# Reshaping a nanobody against a bacterial acyl-CoA thioesterase

The surface covered by this nanobody is a patch of β-strands and adjoining loops on a bacterial acyl-CoA thioesterase, where charged and polar side chains lie among hydrophobic ones. All structures and binding effects described here were predicted by computation, and none was measured.

Target sequence: MTERRIYYEDTDAGGVVYYANYLRYLEQGRTEFLRARGLSVRALHEHGYLIPVMHLEIDYLVPAVLDDLIRVDTTVQEITNATCTLGQQVVRISDGEILVDAKVTLACLGPGKKARRLPRELMQALKGE

Starting nanobody: QVQLVESGGGVVQTGDSLMLSCTVSGHTSSIRAMGWFRQTPRKQREFVAAILPFSDYPIYGNSVKGRFTVSRDNAKNMVYLRMNSLKPEDTAVYFCAVITSRSGSATKPEKYDYWGQGTQVTVSS

Predicted structure:
């Protein structure tokens, strides 16, 4: 979970958050989701693993505007041997409006940037506890 | 398809507490929000509370904030509404509902796809 204020720099000429910025917010949410489960991205990198985004579906339902406070919520939707799919929502804290709904599929690259099965530490973090 | 069954309604006195339960069954992995609404005769349904299952984030209507608590038990597929410090103005039929499609608002009844049948709460003076 992450919280963020929307600043002028986040908005576009139309006065709403520029659509591509949500990808950054979603990434920060995923990073903190793993951290809360005991796994830092740094630890994965030190072990030679990368977890690139393989596929993303995103719906922009209601725009965020200047001075909104938003949160990014993340949940595991599916785990395979080689990928995981996370559901993510961007929510405006003031009224609970669901602004963005996303599905993000991550793959794993191991040493030598070769595709790998999900490492044990990542599997444990995704399953919780 | 999702099925919802409310329980726990009844007649209570001003100042009492009451807990409503909603049993959720069927295709629950698609649920994006779980809400409680209430309705009195000849009025539109009023948003009471919702919980977002991705993080169990609760959202409250202004008239109930500080008095009501929404929660869930994921293992039992249950959603709860604990109502404290009840007032005659809380008298209504209470509905549990869920969003399964991409609809964009946990506080708007028209965005909810599946509804329970409702349970009556009556608060007497």
């Amino acid at each position: 979970m992450t919280e963020r204020r929307i600043y002028y720099e986040d908005t576009d000429a139309g006065g709403v958050v520029y659509y591509a910025n949500y990808l950054r917010y979603l990434e920060q949410g995923r990073t903190e989701f793993l951290r809360a489960r005991g796994l830092s991205v740094r630890a994965l990198h030190e072990h030679g693993y990368l977890i690139p985004v393989m596929h993303l579906e995103i719906d922009y339902l209601v725009p965020a505007v200047l001075d909104d406070l938003i949160r990014v919520d993340t949940t595991v939707q599916e785990i395979t041997n080689a990928t995981c799919t996370l559901g993510q929502q961007v929510v405006r804290i003031s009224d609970g409006e669901i602004l963005v709904d996303a599905k993000v599929t991550l793959a794993c690259l191991g040493p030598g940037k070769k595709a790998r099965r999900l490492p044990r530490e990542l599997m444990q973090a995704l399953k919780g506890e | 398809q999702v099925q919802l069954v409310e329980s726990g309604g009844g007649v209570v006195q001003t100042g009492d507490s009451l807990m409503l339960s909603c049993t959720v069954s069927g295709h629950t992995s698609s649920i994006r929000a779980m809400g409680w609404f209430r309705q009195t005769p000849r009025k539109q349904r009023e948003f009471v509370a919702a919980i977002l299952p991705f993080s169990d984030y609760p959202i409250y209507g202004n008239s109930v904030k500080g008095r009501f608590t929404v929660s869930r038990d994921n293992a039992k597929n249950m959603v709860y509404l604990r109502m404290n410090s009840l007032k005659p103005e809380d008298t209504a039929v209470y509905f549990c509902a869920v969003i399964t499609s991409r609809s964009g608002s946990a506080t708007k009844p028209e965005k909810y796809d599946y509804w329970g049948q409702g349970t009556q709460v009556t608060v007497s003076s």

Residues are numbered sequentially along each chain, without an antibody numbering scheme. The binder began with CDR1 at target Q89 and D101, CDR2 across the strands carrying D73, Q89 and V91, and CDR3 reaching from D59 to I98. Every change was made to the binder and compared with the current lead, the best design up to that point.

## Round 1: A106Y

A106, in CDR3, only grazed target G96 and I98. The tyrosine variant came out far behind in the prediction and could not be placed reliably on the target. The ring probably needed more room than this spot offered.

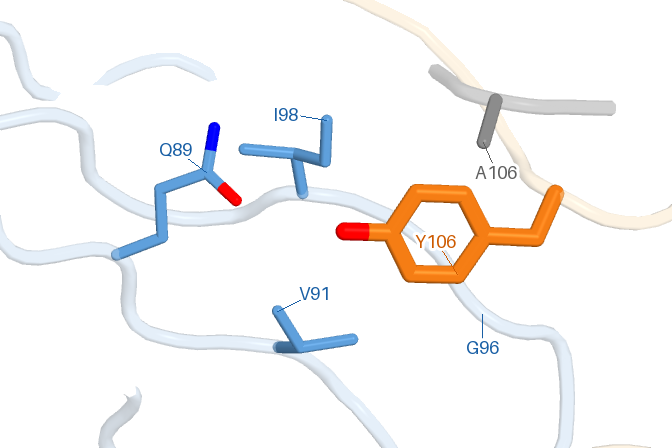
A106Y beside target G96 and I98, with the old side chain gray, the new one orange and target residues blue, as in all close-ups. These views use one predicted model apiece and draw its polar contacts as dashes; the text goes by what most predictions agree on, which may be fewer bonds.

## Round 2: F54Q

F54, in CDR2, lay across target D73, T75 and G87 through Q89. Glutamine came out far ahead in the prediction, and this design became the current lead.

Q54 touched only Q89 but formed a hydrogen bond with it, as two amides readily can. CDR3 also shifted: binder R102 and S103 met target L61, S103 bonded to the I98 backbone, and S105 lost its bond to E97. The gain may have come from the amide pairing, the loop adjustment or both.

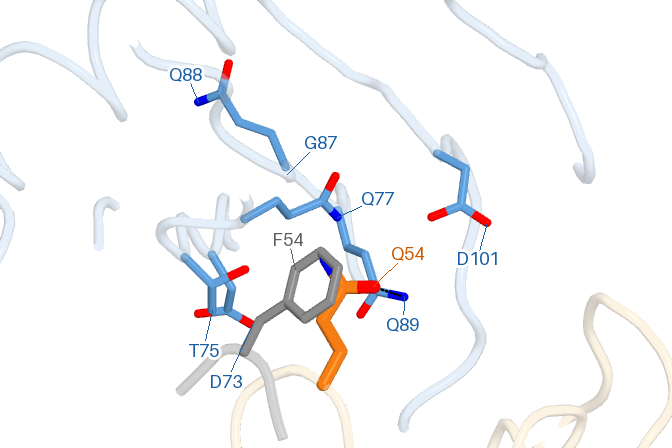
F54Q near target D73, T75 and Q89.

## Round 3: R102W and S103A

In CDR3, R102 formed salt bridges with target D59 and D101 and rested against L61, while S103 touched L61 and bonded to the I98 backbone. Changing both left the design far behind in the prediction, with no dependable placement. Losing a positive charge and a hydroxyl could each have mattered.

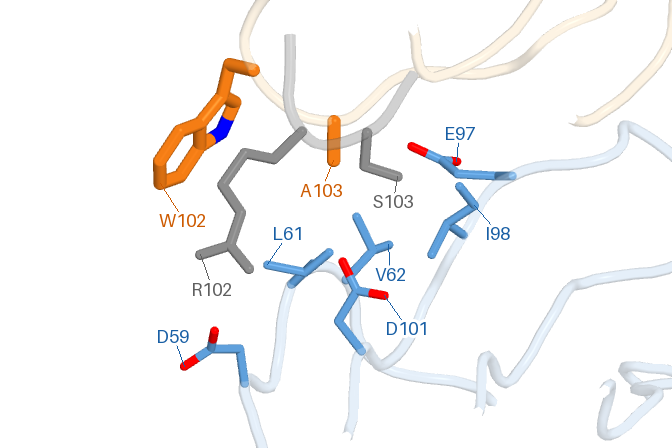
R102W and S103A laid onto the earlier design's pose, near target D59, L61, I98 and D101.

## Round 4: S55N

S55, in CDR2, sat against target D73. With asparagine, the design fell far behind in the prediction and its position became uncertain. The larger amide may have fitted poorly so close to the strand.

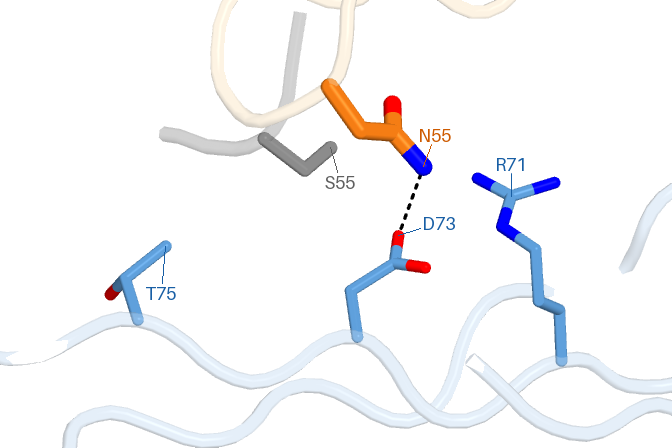
S55N near target R71, D73 and T75.

## Round 5: L52I and R102S

L52, in CDR2, contacted target V91, and R102 bridged D59 and D101. The pair of changes came out far behind in the prediction, yielding no trustworthy complex. Serine lacks arginine's charge and reach, while isoleucine branches closer to the backbone than leucine, and the two effects could not be separated.

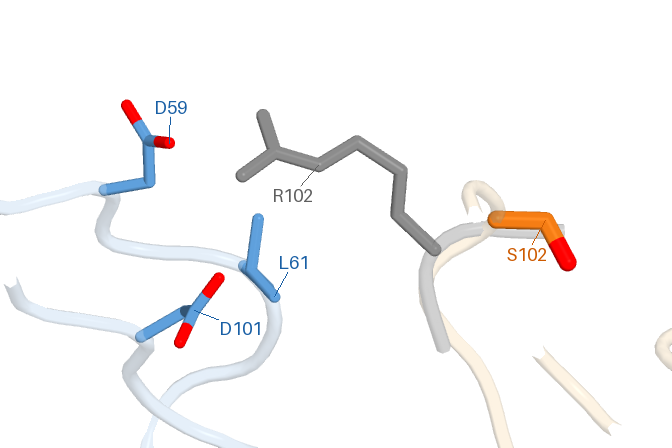
R102S near target D59, L61 and D101.

## Round 6: R102G

This time the arginine spanning target D59 and D101 was changed alone. Glycine put the design far behind in the prediction, without a reliable pose. Removing the side chain presumably left both carboxylates without their partner and loosened the loop.

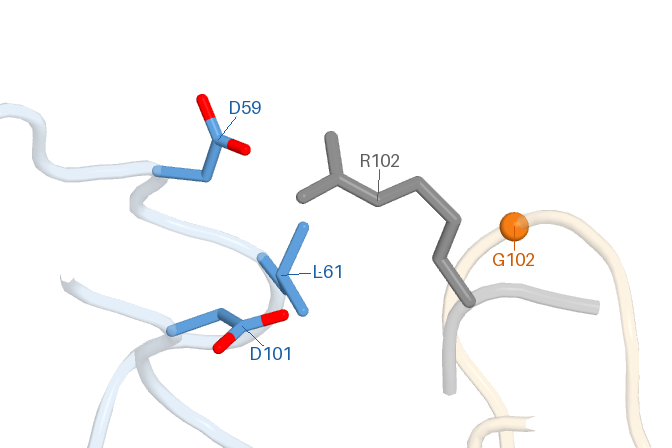
R102G near target D59, L61 and D101.

## Round 7: R102K

Lysine kept a positive charge at the position facing target D59 and D101. It came out far behind in the prediction, again with uncertain placement. Charge alone was apparently insufficient: arginine's broad guanidinium group can engage two carboxylates more readily than lysine's single amino group.

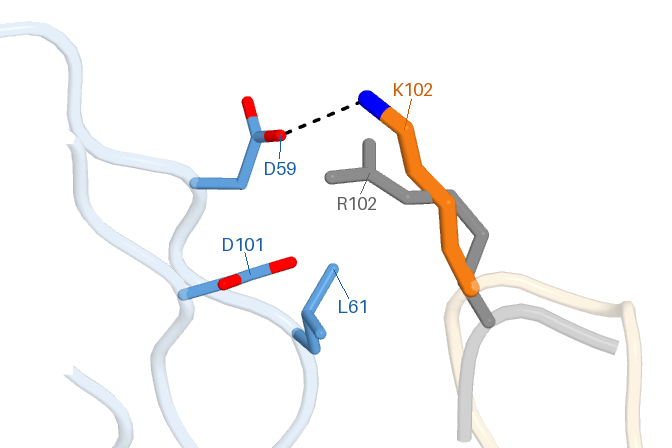
R102K near target D59, L61 and D101.

## Round 8: Y57D and R102H

Y57, in CDR2, leaned on target R71 and V91, while R102 held its two salt bridges. The variant finished far behind in the prediction, and no credible pose emerged. Histidine is short and mostly neutral, so the change at 102 may have sufficed, leaving the effect of aspartate unknown.

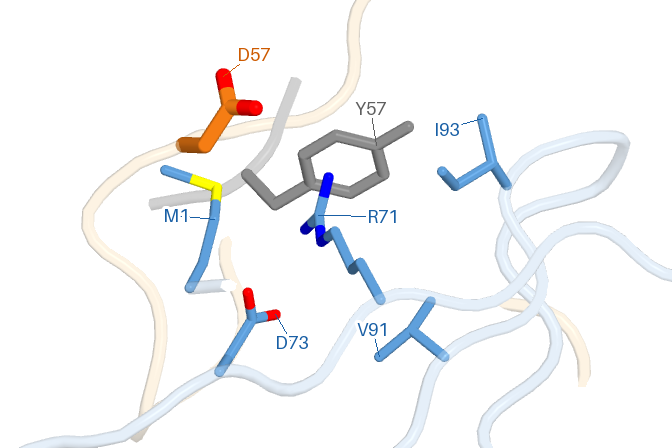
Y57D near target R71, D73, V91 and I93.

## Round 9: S55D and S105L

S55 touched target D73, and S105, in CDR3, hydrogen-bonded to D95. Together the changes landed far behind in the prediction, with the binding arrangement unresolved. Aspartate may have repelled D73, or leucine may have crowded the target loop.

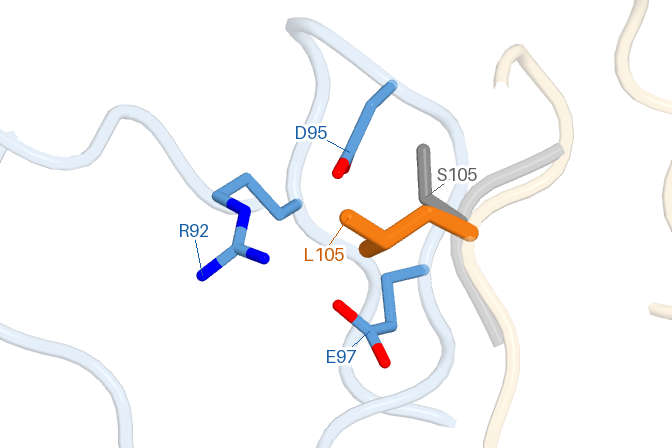
S105L laid onto the earlier design's pose, near target D95 and E97.

## Round 10: S105A

Alanine removed the hydroxyl from S105, which touched and bonded to target D95. The design came out far ahead in the prediction and became the current lead, now carrying Q54 and A105.

A105 nestled against D95 and E97. Binder A106 gained contact with target G96, and T107 formed a backbone-to-backbone hydrogen bond with D95. Giving up a side-chain bond seemingly let the two loops settle closer together.

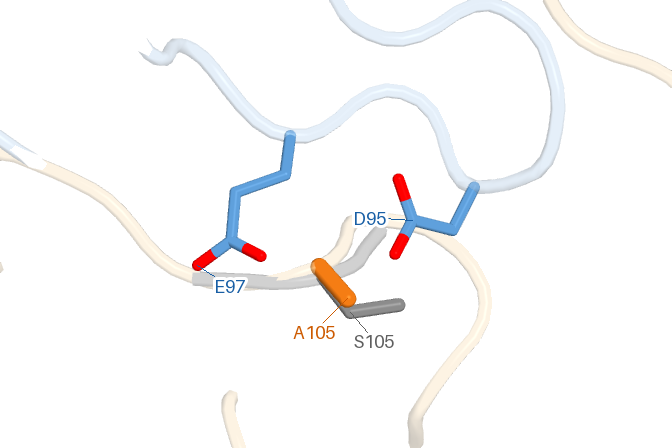
S105A beside target D95 and E97.

## Round 11: Y57F

Phenylalanine kept the ring of Y57, which lay against target R71 and V91, but dropped its hydroxyl. The variant came out about level in the prediction and was not carried forward. F57 retained both contacts and added I93, suggesting that the hydroxyl contributed little.

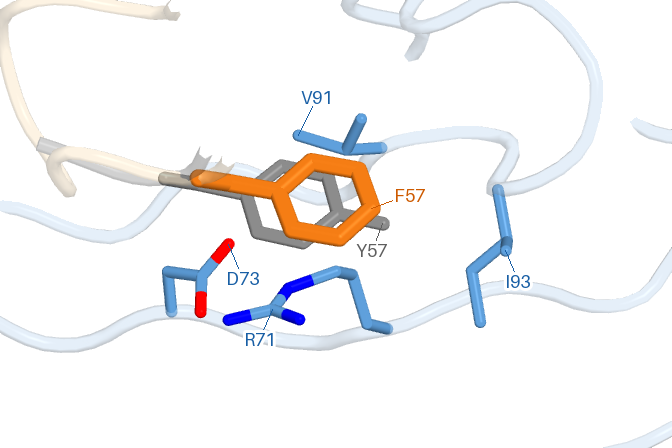
Y57F near target R71, V91 and I93.

## Round 12: S55G

Glycine stripped away the side chain with which S55 met target D73. This came out far behind in the prediction. G55 only brushed R71, D73 and T75, although binder Q54 gained a bond to the G87 backbone. Taken with asparagine, the result suggested a narrow size preference, with serine filling the gap without crowding it.

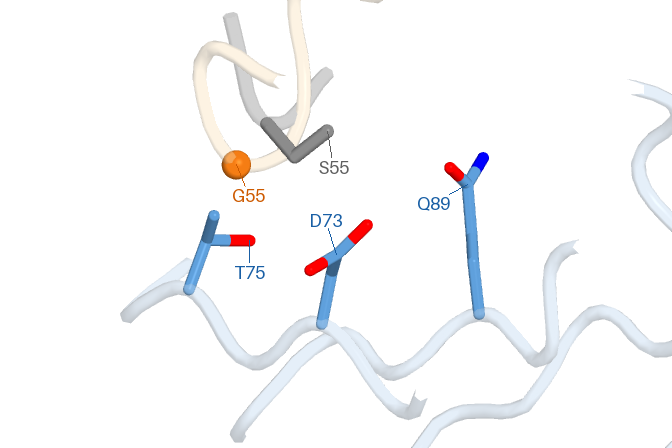
S55G near target D73, T75 and Q89.

## Round 13: Y57L

Leucine replaced the aromatic ring resting on target R71 and V91. It came out behind in the prediction.

L57 kept both contacts, and new ones appeared from binder L52 to G96, S55 to R71 and G104 to E97. However, the A106 contact with G96 and the T107 backbone bond with D95 disappeared. A flat ring, whether tyrosine or phenylalanine, may have held the binder at a better angle for CDR3.

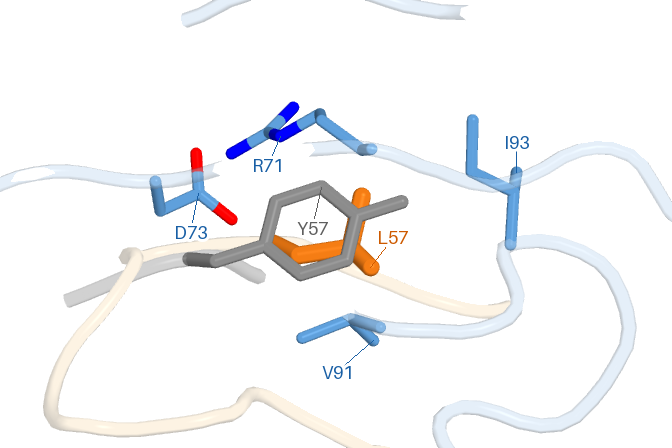
Y57L near target R71, V91 and I93.

## Round 14: Q54F and S103T

Q54 hydrogen-bonded to target Q89, while S103 touched L61 and bonded to the I98 backbone. Restoring phenylalanine and introducing threonine brought the design out ahead in the prediction. It became the current lead, with A105 retained.

F54 again covered D73, T75 and G87 through Q89, and T103 met V62, a plausible partner for its added methyl group. Binder S55 gained a hydrogen bond to D73, and the G104 and A105 backbones bonded to E97, while R102 left L61. Neither change could be credited alone. Since glutamine had been favored in round 2, the preference at 54 may depend on how CDR3 sits.

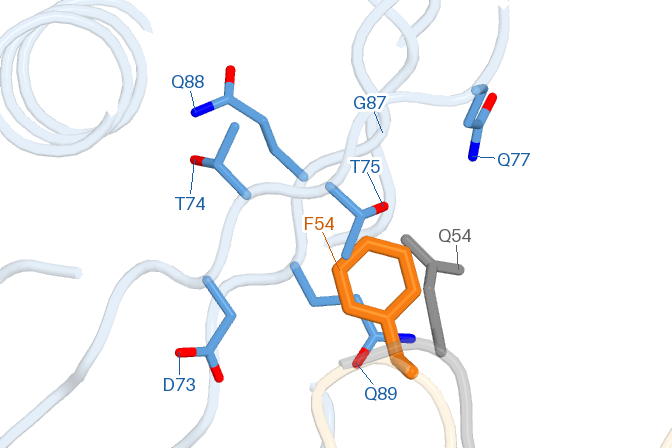
Q54F near target D73, T75, G87, Q88 and Q89.

## Round 15: T107V

T107, in CDR3, touched target D95 and bonded to it backbone to backbone. Valine, similar in shape but lacking a hydroxyl, finished roughly even in the prediction, so threonine stayed. V107 preserved both interactions, as expected for a bond made by the main chain.

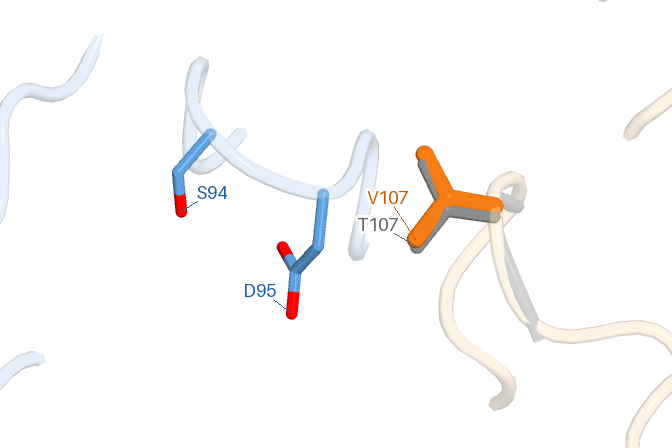
T107V beside target S94 and D95.

## Round 16: Y57Q and T107H

Y57 rested on target R71 and V91, and T107 adjoined D95. This combination came out far behind in the prediction and could not be positioned with confidence. Losing the ring at 57 or adding bulk at 107 could have been responsible.

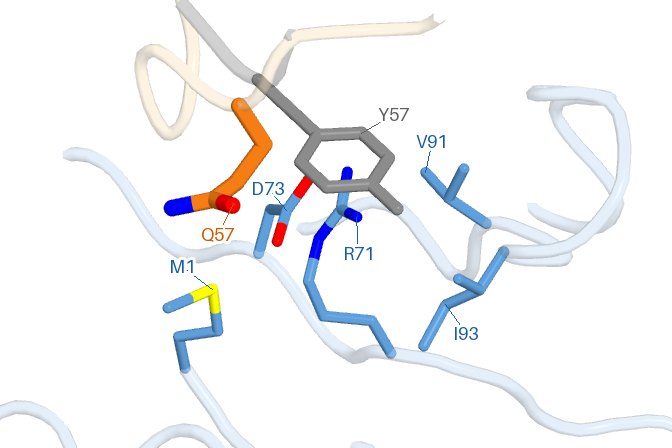
Y57Q near target R71, V91 and I93.

## The final design

The best design overall came from round 14. It differed from the start only by S103T and S105A, came out far ahead of it in the prediction, and had a confidently modelled interface.

Final nanobody: QVQLVESGGGVVQTGDSLMLSCTVSGHTSSIRAMGWFRQTPRKQREFVAAILPFSDYPIYGNSVKGRFTVSRDNAKNMVYLRMNSLKPEDTAVYFCAVITSRTGAATKPEKYDYWGQGTQVTVSS

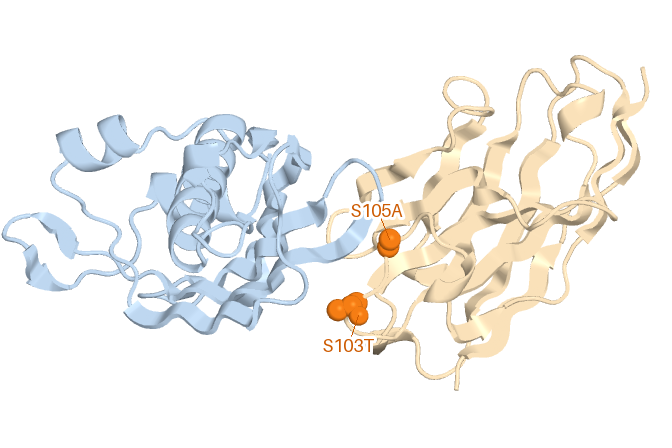
The final complex, with the target pale blue, the binder pale orange and side chains that differ from the start as orange spheres.

## What the target wants from a binder

The predictions favored arginine at binder position 102, between target D59 and D101. Every variant lacking it fell far behind, even the one with lysine. Binder R32 also formed a salt bridge with D101, though it was never varied.

Along the target loop from D95 to E97, they favored a close fit through small side chains and backbone hydrogen bonds: alanine at 105 and 106, and threonine or valine at 107. G104 added another backbone bond, and T103 beside it reached target V62.

Across the strands, they favored serine at 55 against D73 and an aromatic ring at 57 against R71 and V91, with L52 also meeting V91. Position 54 accepted either glutamine bonding to Q89 or phenylalanine covering the strands, each in its own context.

For predicted binding, the changes to avoid were replacing R102, enlarging or removing the side chain at 55, giving up the ring at 57, and placing a bulky residue at 106. Bulk at 105 and 107 was also suspect, but was tried only alongside other changes.